# Side-chain substitutions in a minibinder against a Planctomycetia acyl-CoA thioesterase

The target is an acyl-CoA thioesterase from Planctomycetia.

Target sequence: MPDTLLAGYPVVVEQAVAWGEMDAYQHVNNVVYFRYFENSRLEYFRRLDWLAMQNDTGVGPILATTHARFRKPLTYPDAILIAARISEVGMDRLTMQHRIFSRRLGVVAAEGEGIIVTFDYARSVKAPVPDELRRRIAELEATANHAF

Starting binder sequence: REPEIYIADLSDEELAELFAESGDADLYGAESRQSYLEQLTEYALEEYENAALFPTPEVRIFIGISREGDDIEVTIIFGPFFDNFEEIVARLQ

Modelled complex:
Amino acid sequence: MPDTLLAGYPVVVEQAVAWGEMDAYQHVNNVVYFRYFENSRLEYFRRLDWLAMQNDTGVGPILATTHARFRKPLTYPDAILIAARISEVGMDRLTMQHRIFSRRLGVVAAEGEGIIVTFDYARSVKAPVPDELRRRIAELEATANHAF
Amino acid sequence: REPEIYIADLSDEELAELFAESGDADLYGAESRQSYLEQLTEYALEEYENAALFPTPEVRIFIGISREGDDIEVTIIFGPFFDNFEEIVARLQ
Repeated sequence: MPDTLLAGYPVVVEQAVAWGEMDAYQHVNNVVYFRYFENSRLEYFRRLDWLAMQNDTGVGPILATTHARFRKPLTYPDAILIAARISEVGMDRLTMQHRIFSRRLGVVAAEGEGIIVTFDYARSVKAPVPDELRRRIAELEATANHAF
Repeated sequence: REPEIYIADLSDEELAELFAESGDADLYGAESRQSYLEQLTEYALEEYENAALFPTPEVRIFIGISREGDDIEVTIIFGPFFDNFEEIVARLQ
């Protein structure tokens, strides 16, 4: 079932829900879901080798927006799959989408989206998405249809 | 130097509708509505600081809580990096 529900997502991180991520109401706090999204976002960036590119160009990511839709509460114990894909590459920004699949529940428990601005840290201004970054994103996204 | 944080939460009417539809009082995944808003605010401030803006100049952050059917949605916008921030703040009235 996760193969169908996460189709089109080239990056997937699996991790366990930690007991300490739950509040007194025995559910994972909604704030924690944004950290789950971050885990898959950072893995996506690692696959692009963006840190090395940032060291060479001075252009790196800044999160401008983050959005979540909470469908089902997560609880301990559980194993979750946190997926990331880029749905749009703009002039100076990327749109990244997320899904969190719960193995215990057998469903997508949450969906996310964020806008990531490409930023020239030396000049403190937005920068165009580098052509090489566009190419690497296209290559990584193309693998999603072959992950099954 | 203190950041401006704008919050658009669900109305009491919207909460009552969600209770009628879901029957689950723990819609926020937190102990209370106030605790939930505090946690979101803390997260947004931490995320902004981790973007390596030391020290940060004027900071404007929008936190919007809304519903989609029976689901809660949360949007956080970091004003310095989002072109239409003023438009969103105006929607808060």

All structures and changes in binding described here come from prediction, not from measurement.

## 1. E47L + I72L

With E47L + I72L, predicted affinity increases. On the binder's second helix, E47 lies near the like-charged target E38, whereas L47 packs against target L63. Position 72, in the binder's third strand, keeps its backbone hydrogen bond to target F70. Binder Y43 also gains a hydrogen bond to target E38, the binder F81 backbone bonds to target R93, and binder F82 reaches target I115. Exchanging repulsion for a hydrophobic contact is a plausible explanation, although the substitutions are not tested separately. Both enter the baseline.

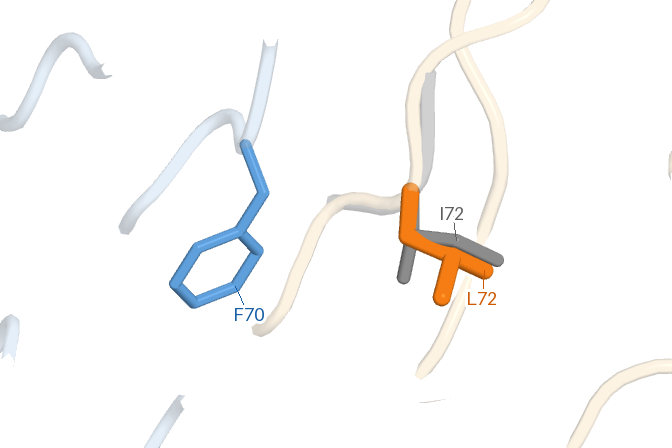
I72L beside target F70, with the old side chain in gray, the new one in orange and the target in blue. Only one of the repeated predictions is pictured each time, with dashes for its possible hydrogen bonds; the discussion ignores those that don't recur across predictions.

## 2. L47P + F78Y

L47P + F78Y leaves predicted affinity essentially unchanged. Proline at helical position 47 loses the contact with target L63. In the third strand, however, Y78 picks up that same residue while preserving the packing and backbone hydrogen bond that F78 makes with target A64. One contact may compensate for the other. The baseline is retained.

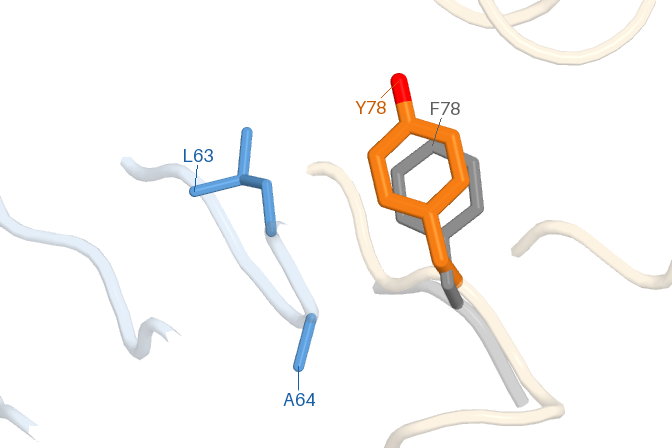
F78Y with target L63 and A64.

## 3. E31P + I77S

The binder carrying E31P + I77S is predicted to bind more weakly. P31, in the second helix, rests against target Y25, which E31 only grazes. In the third strand, S77 replaces the packing of I77 on target T65 with a hydrogen bond. Binder F82 also loses target T65 and I115, and binder F81 its bond to target R93. A small polar side chain may be a poor substitute for nonpolar bulk here, though the proline could also contribute. Neither is kept.

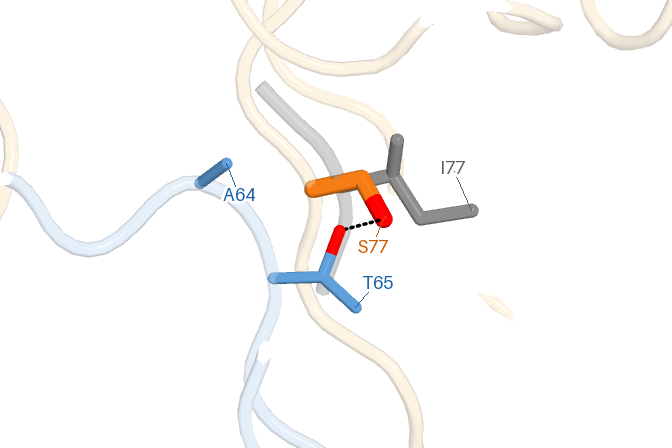
I77S with target A64 and T65.

## 4. Q39E + R91A

For Q39E + R91A, the predicted effect is neutral. Glutamate at position 39 of the second helix hydrogen-bonds to target N29, as glutamine does, consistent with both being able to accept a bond from an amide. Position 91, in the third helix, has no lasting target contact in either form. The baseline stands.

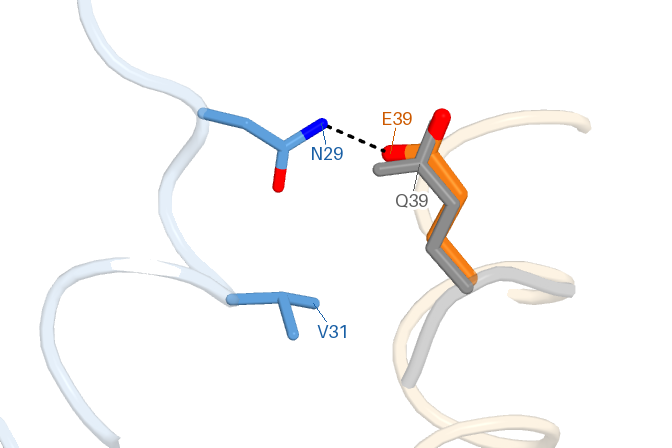
Q39E with target N29 and V31.

## 5. E73Q + F81M

E73Q + F81M makes the design less likely to bind, by the model. Strand residue Q73 still lies against target H67 and R69 and adds a hydrogen bond to the histidine. In the loop after the strand, M81 retains the contacts of F81 with target I62, A64 and V117 and adds target F119, while its backbone bond moves from target R93 to K126. Binder Y43 loses its bond to target E38.

The contacts do not clearly explain the decline. Removing a negative charge near target R69, or trading a rigid ring for a flexible chain, could each carry a cost. The pair is discarded.

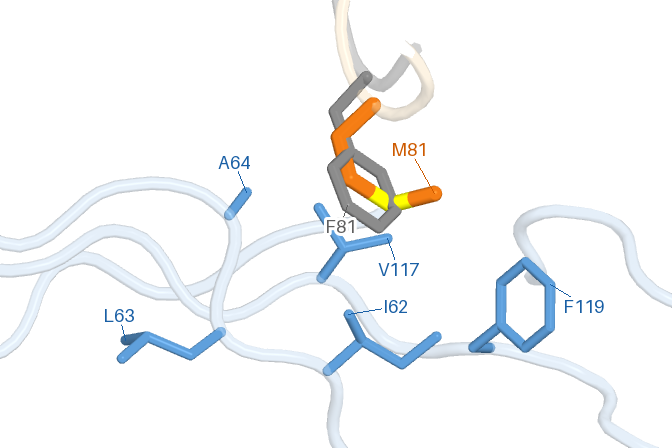
F81M among target I62, L63, A64, V117 and F119.

## 6. G29P + Y36L

Predicted affinity holds roughly steady with G29P + Y36L. Binder loop residue G29 only brushes target D23 and N29, whereas P29 settles against target Y25. On the second helix, L36 still packs against target N30 but cannot reproduce the hydrogen bond made by Y36. That bond is apparently dispensable, or else offset by the proline's contact. The baseline does not change.

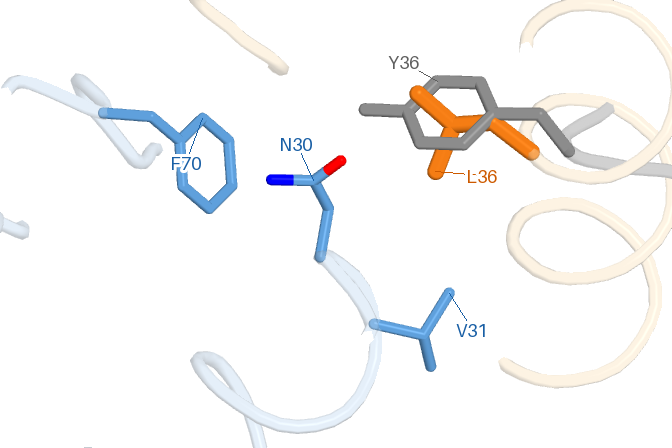
Y36L with target N30, V31 and F70.

## 7. L72F + E73Y

The predicted effect of L72F + E73Y is strongly negative. Locally, the third strand looks well accommodated: F72 keeps the backbone bond to target F70 and adds packing there, and Y73 stays on target H67 and R69, hydrogen-bonding to the latter. Around them, binder E68 loses target R69, binder D71 loses target F70, and binder Y43 no longer bonds to target E38. Adjacent aromatic rings may displace their neighbours, and, as in step 5, an acid beside target R69 is removed. Neither substitution is adopted.

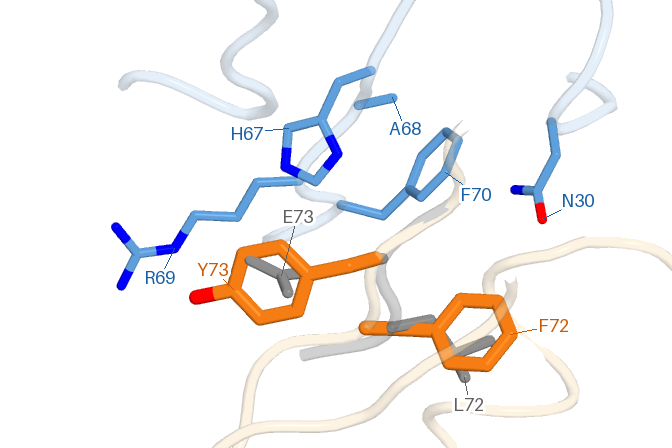
L72F + E73Y with target N30, H67, A68, R69 and F70.

## 8. L40S + E68L

With L40S + E68L, the binder is predicted to bind much more weakly. S40 gives up the marginal contact of L40 with target V31. On the same helix, binder Y36 loses its bond to target N30, and binder Y43 parts from target R35 and E38. In the second strand, L68 still touches target R69 but offers no complementary charge. L40 may help to position the helix, and glutamate probably suits the nearby arginine better than leucine, but the two effects cannot be separated. The baseline is kept.

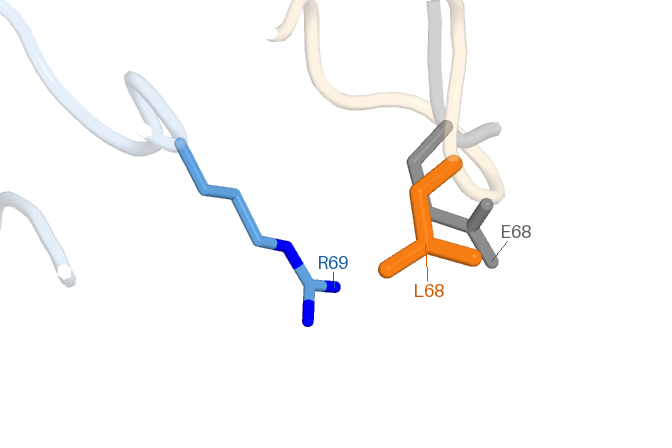
E68L beside target R69.

## 9. D24S + A30R

D24S + A30R has no appreciable predicted effect. Binder loop residue D24 makes only glancing contact with target P73, and S24 has no stable partner. In the second helix, the backbone hydrogen bond from A30 to target D23 is absent with R30. These peripheral contacts seem to contribute little, and the substitutions are not carried forward.

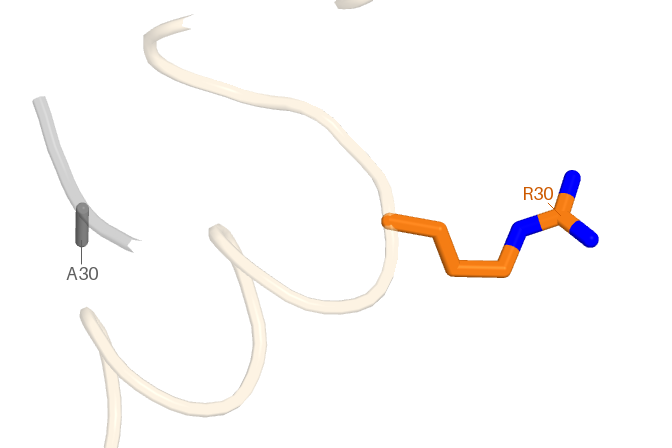
A30R, with the old binder laid onto the new pose and no target residue close enough to be drawn.

## 10. A30P + F81Y

Predicted affinity decreases sharply with A30P + F81Y. P30 loses the backbone bond to target D23, although step 9 tolerates the same loss. Y81 keeps target I62 and A64 but loses target V117 and the backbone bond to target R93. Binder Y36 and Y43 also lose their bonds to target N30 and E38, respectively, and new salt bridges from binder D83 to target R93 and K126 do not make up the difference. The added hydroxyl may fit poorly in a hydrophobic patch, and proline may disturb the helix. Both are dropped.

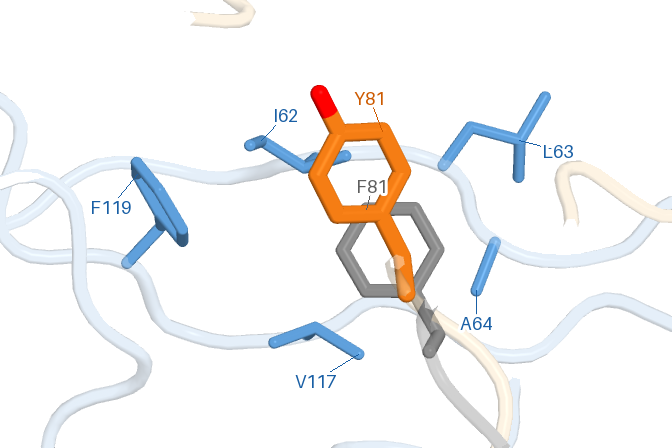
F81Y among target I62, L63, A64, V117 and F119.

## 11. Y43Q + D71E

By the model, Y43Q + D71E is far less likely to bind than the baseline. Binder Y43 spans target V31, F34 and R35 and bonds to target E38; Q43 retains only target V31 and F34. In the third strand, D71 forms salt bridges with target R69 and R71, while the longer E71 bridges only to R71 and leaves target F70. Binder E68 and E73 pair with target R69 instead, which suggests that the lost aromatic surface matters, though neither substitution is isolated. The baseline remains in place.

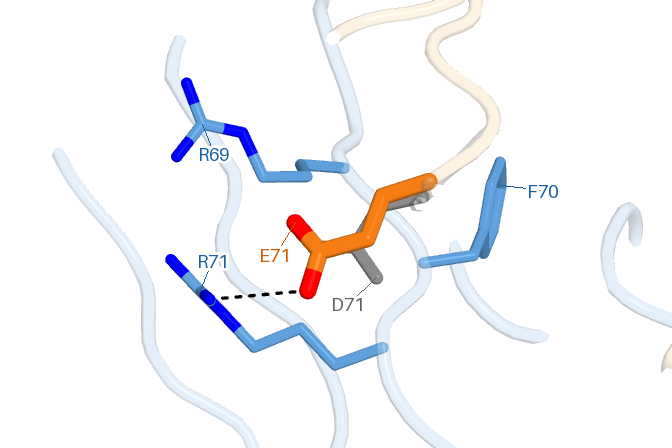
D71E with target R69, F70 and R71.

## 12. D24R + L53S

The predicted effect of D24R + L53S is positive. Both positions lie in binder loops that previously have little hold on the target. The long side chain of R24 reaches the backbone of target F70 to form a hydrogen bond. S53 bonds to target S124, where L53 has no consistent contact, and nearby binder P55 now packs against target F119. Polar groups of suitable reach appear to secure the margins of the interface. This design becomes the baseline.

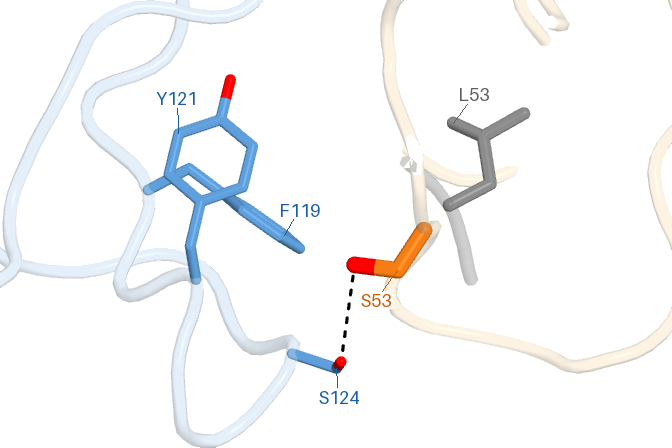
L53S with target F119, Y121 and S124.

## 13. F81Y + F82V

F81Y + F82V lowers predicted affinity. Y81 again holds only target I62 and A64, losing target V117, F119 and the backbone bond to R93. Its loop neighbour V82 retains target A64 but not T65 or I115, which the larger F82 reaches. Binder L47, S53 and P55 also lose their partners. The recurrence of the pattern from step 10 supports a preference for phenylalanine at position 81, although reduced bulk at 82 may share responsibility. Both phenylalanines stay.

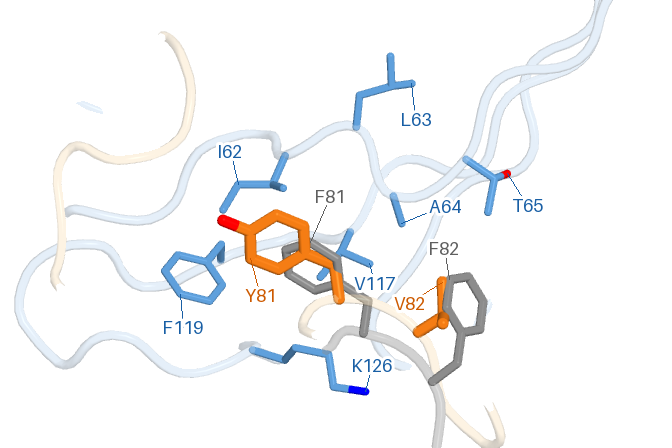
F81Y + F82V with target I62, L63, A64, T65, V117, F119 and K126.

## 14. S53A + V74H

The design with S53A + V74H is predicted to bind far more weakly. Without a hydroxyl, A53 cannot bond to target S124, and binder P55 leaves target F119. In the third strand, V74 packs against target F34 and F70. H74 keeps target F70 and the backbone pairing with A68, but loses F34 and a backbone bond to H67. Binder F81 also loses target V117 and R93. A larger, polar ring probably suits this aromatic site less well than valine, adding to any cost of the lost serine. The pair is not retained.

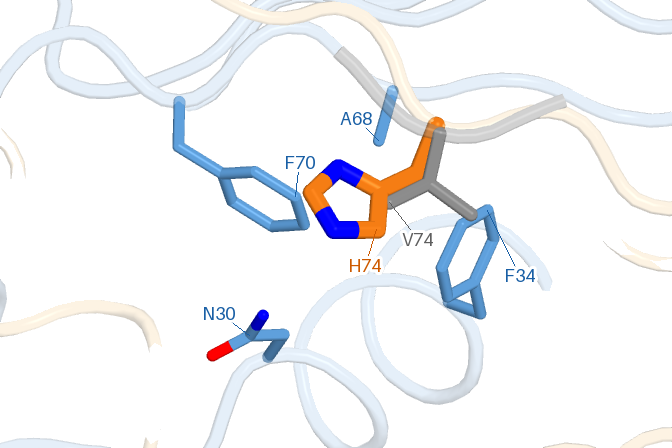
V74H with target N30, F34, A68 and F70.

## 15. S22L + Q39E

With S22L + Q39E, the binder is predicted to bind more tightly. Position 22, in the first helix, makes no persistent target contact before or after, and E39 preserves the hydrogen bond to target N29. Binder V74 loses its backbone bond to target H67, so the contacts do not account for the gain. Because Q39E belongs to a neutral pair in step 4, L22 may be acting indirectly, perhaps by stabilising its helix, but the baseline also differs. Both substitutions are kept.

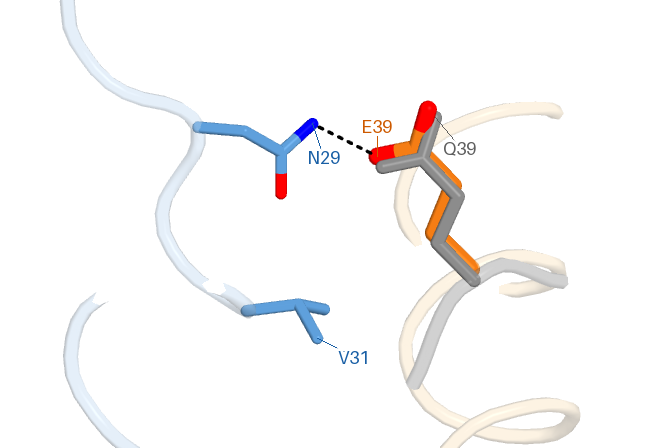
Q39E with target N29 and V31.

## The best design and what the target favors

The best design combines S22L, D24R, Q39E, E47L, L53S and I72L. Its interface is modelled with confidence, and its predicted affinity is much higher than that of the starting binder. In this model, binder R24 bonds to target N30 rather than F70.

Final binder sequence: REPEIYIADLSDEELAELFAELGRADLYGAESRQSYLEELTEYALELYENAASFPTPEVRIFIGISREGDDLEVTIIFGPFFDNFEEIVARLQ

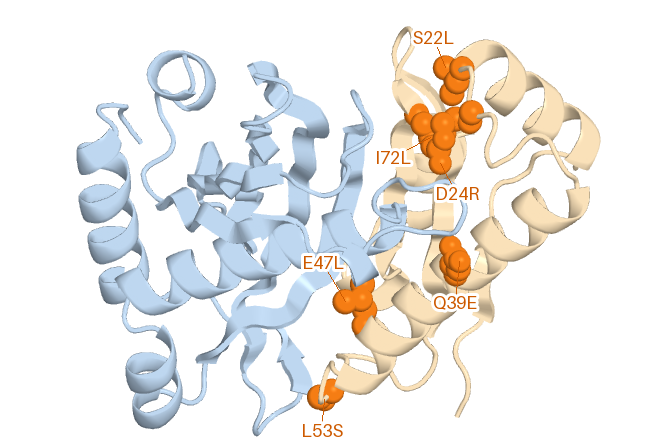
The final complex, with the target in pale blue, the binder in pale orange and the side chains that differ from the start as orange spheres.

The predictions favor a binder strand whose backbone at positions 72, 74, 76 and 78 pairs with target F70, A68, T66 and A64. Along it, they favor compact nonpolar side chains, with valine at 74 against target F34 and F70 and isoleucine at 77 against target T65. Acids at binder positions 68, 71 and 73 complement the basic surface around target R69 and R71. Phenylalanines at binder 81 and 82 cover the largely hydrophobic patch of target I62, A64, I115, V117 and F119.

On the second helix, the preferred residues are tyrosine at 43 over target V31, F34 and R35, leucine at 40 and 47, and a hydrogen-bonding side chain at 39 for target N29. In the binder's loops, arginine at 24 and serine at 53 supply peripheral hydrogen bonds.

Because every substitution is tested in a pair, these preferences remain inferences. They argue against an acid at binder 47 near target E38, tyrosine or methionine at 81, histidine at 74, adjacent aromatics at 72 and 73, and smaller side chains at 40, 43, 77 or 82. A new hydrogen bond or salt bridge is not by itself predicted to help when the surrounding packing is lost.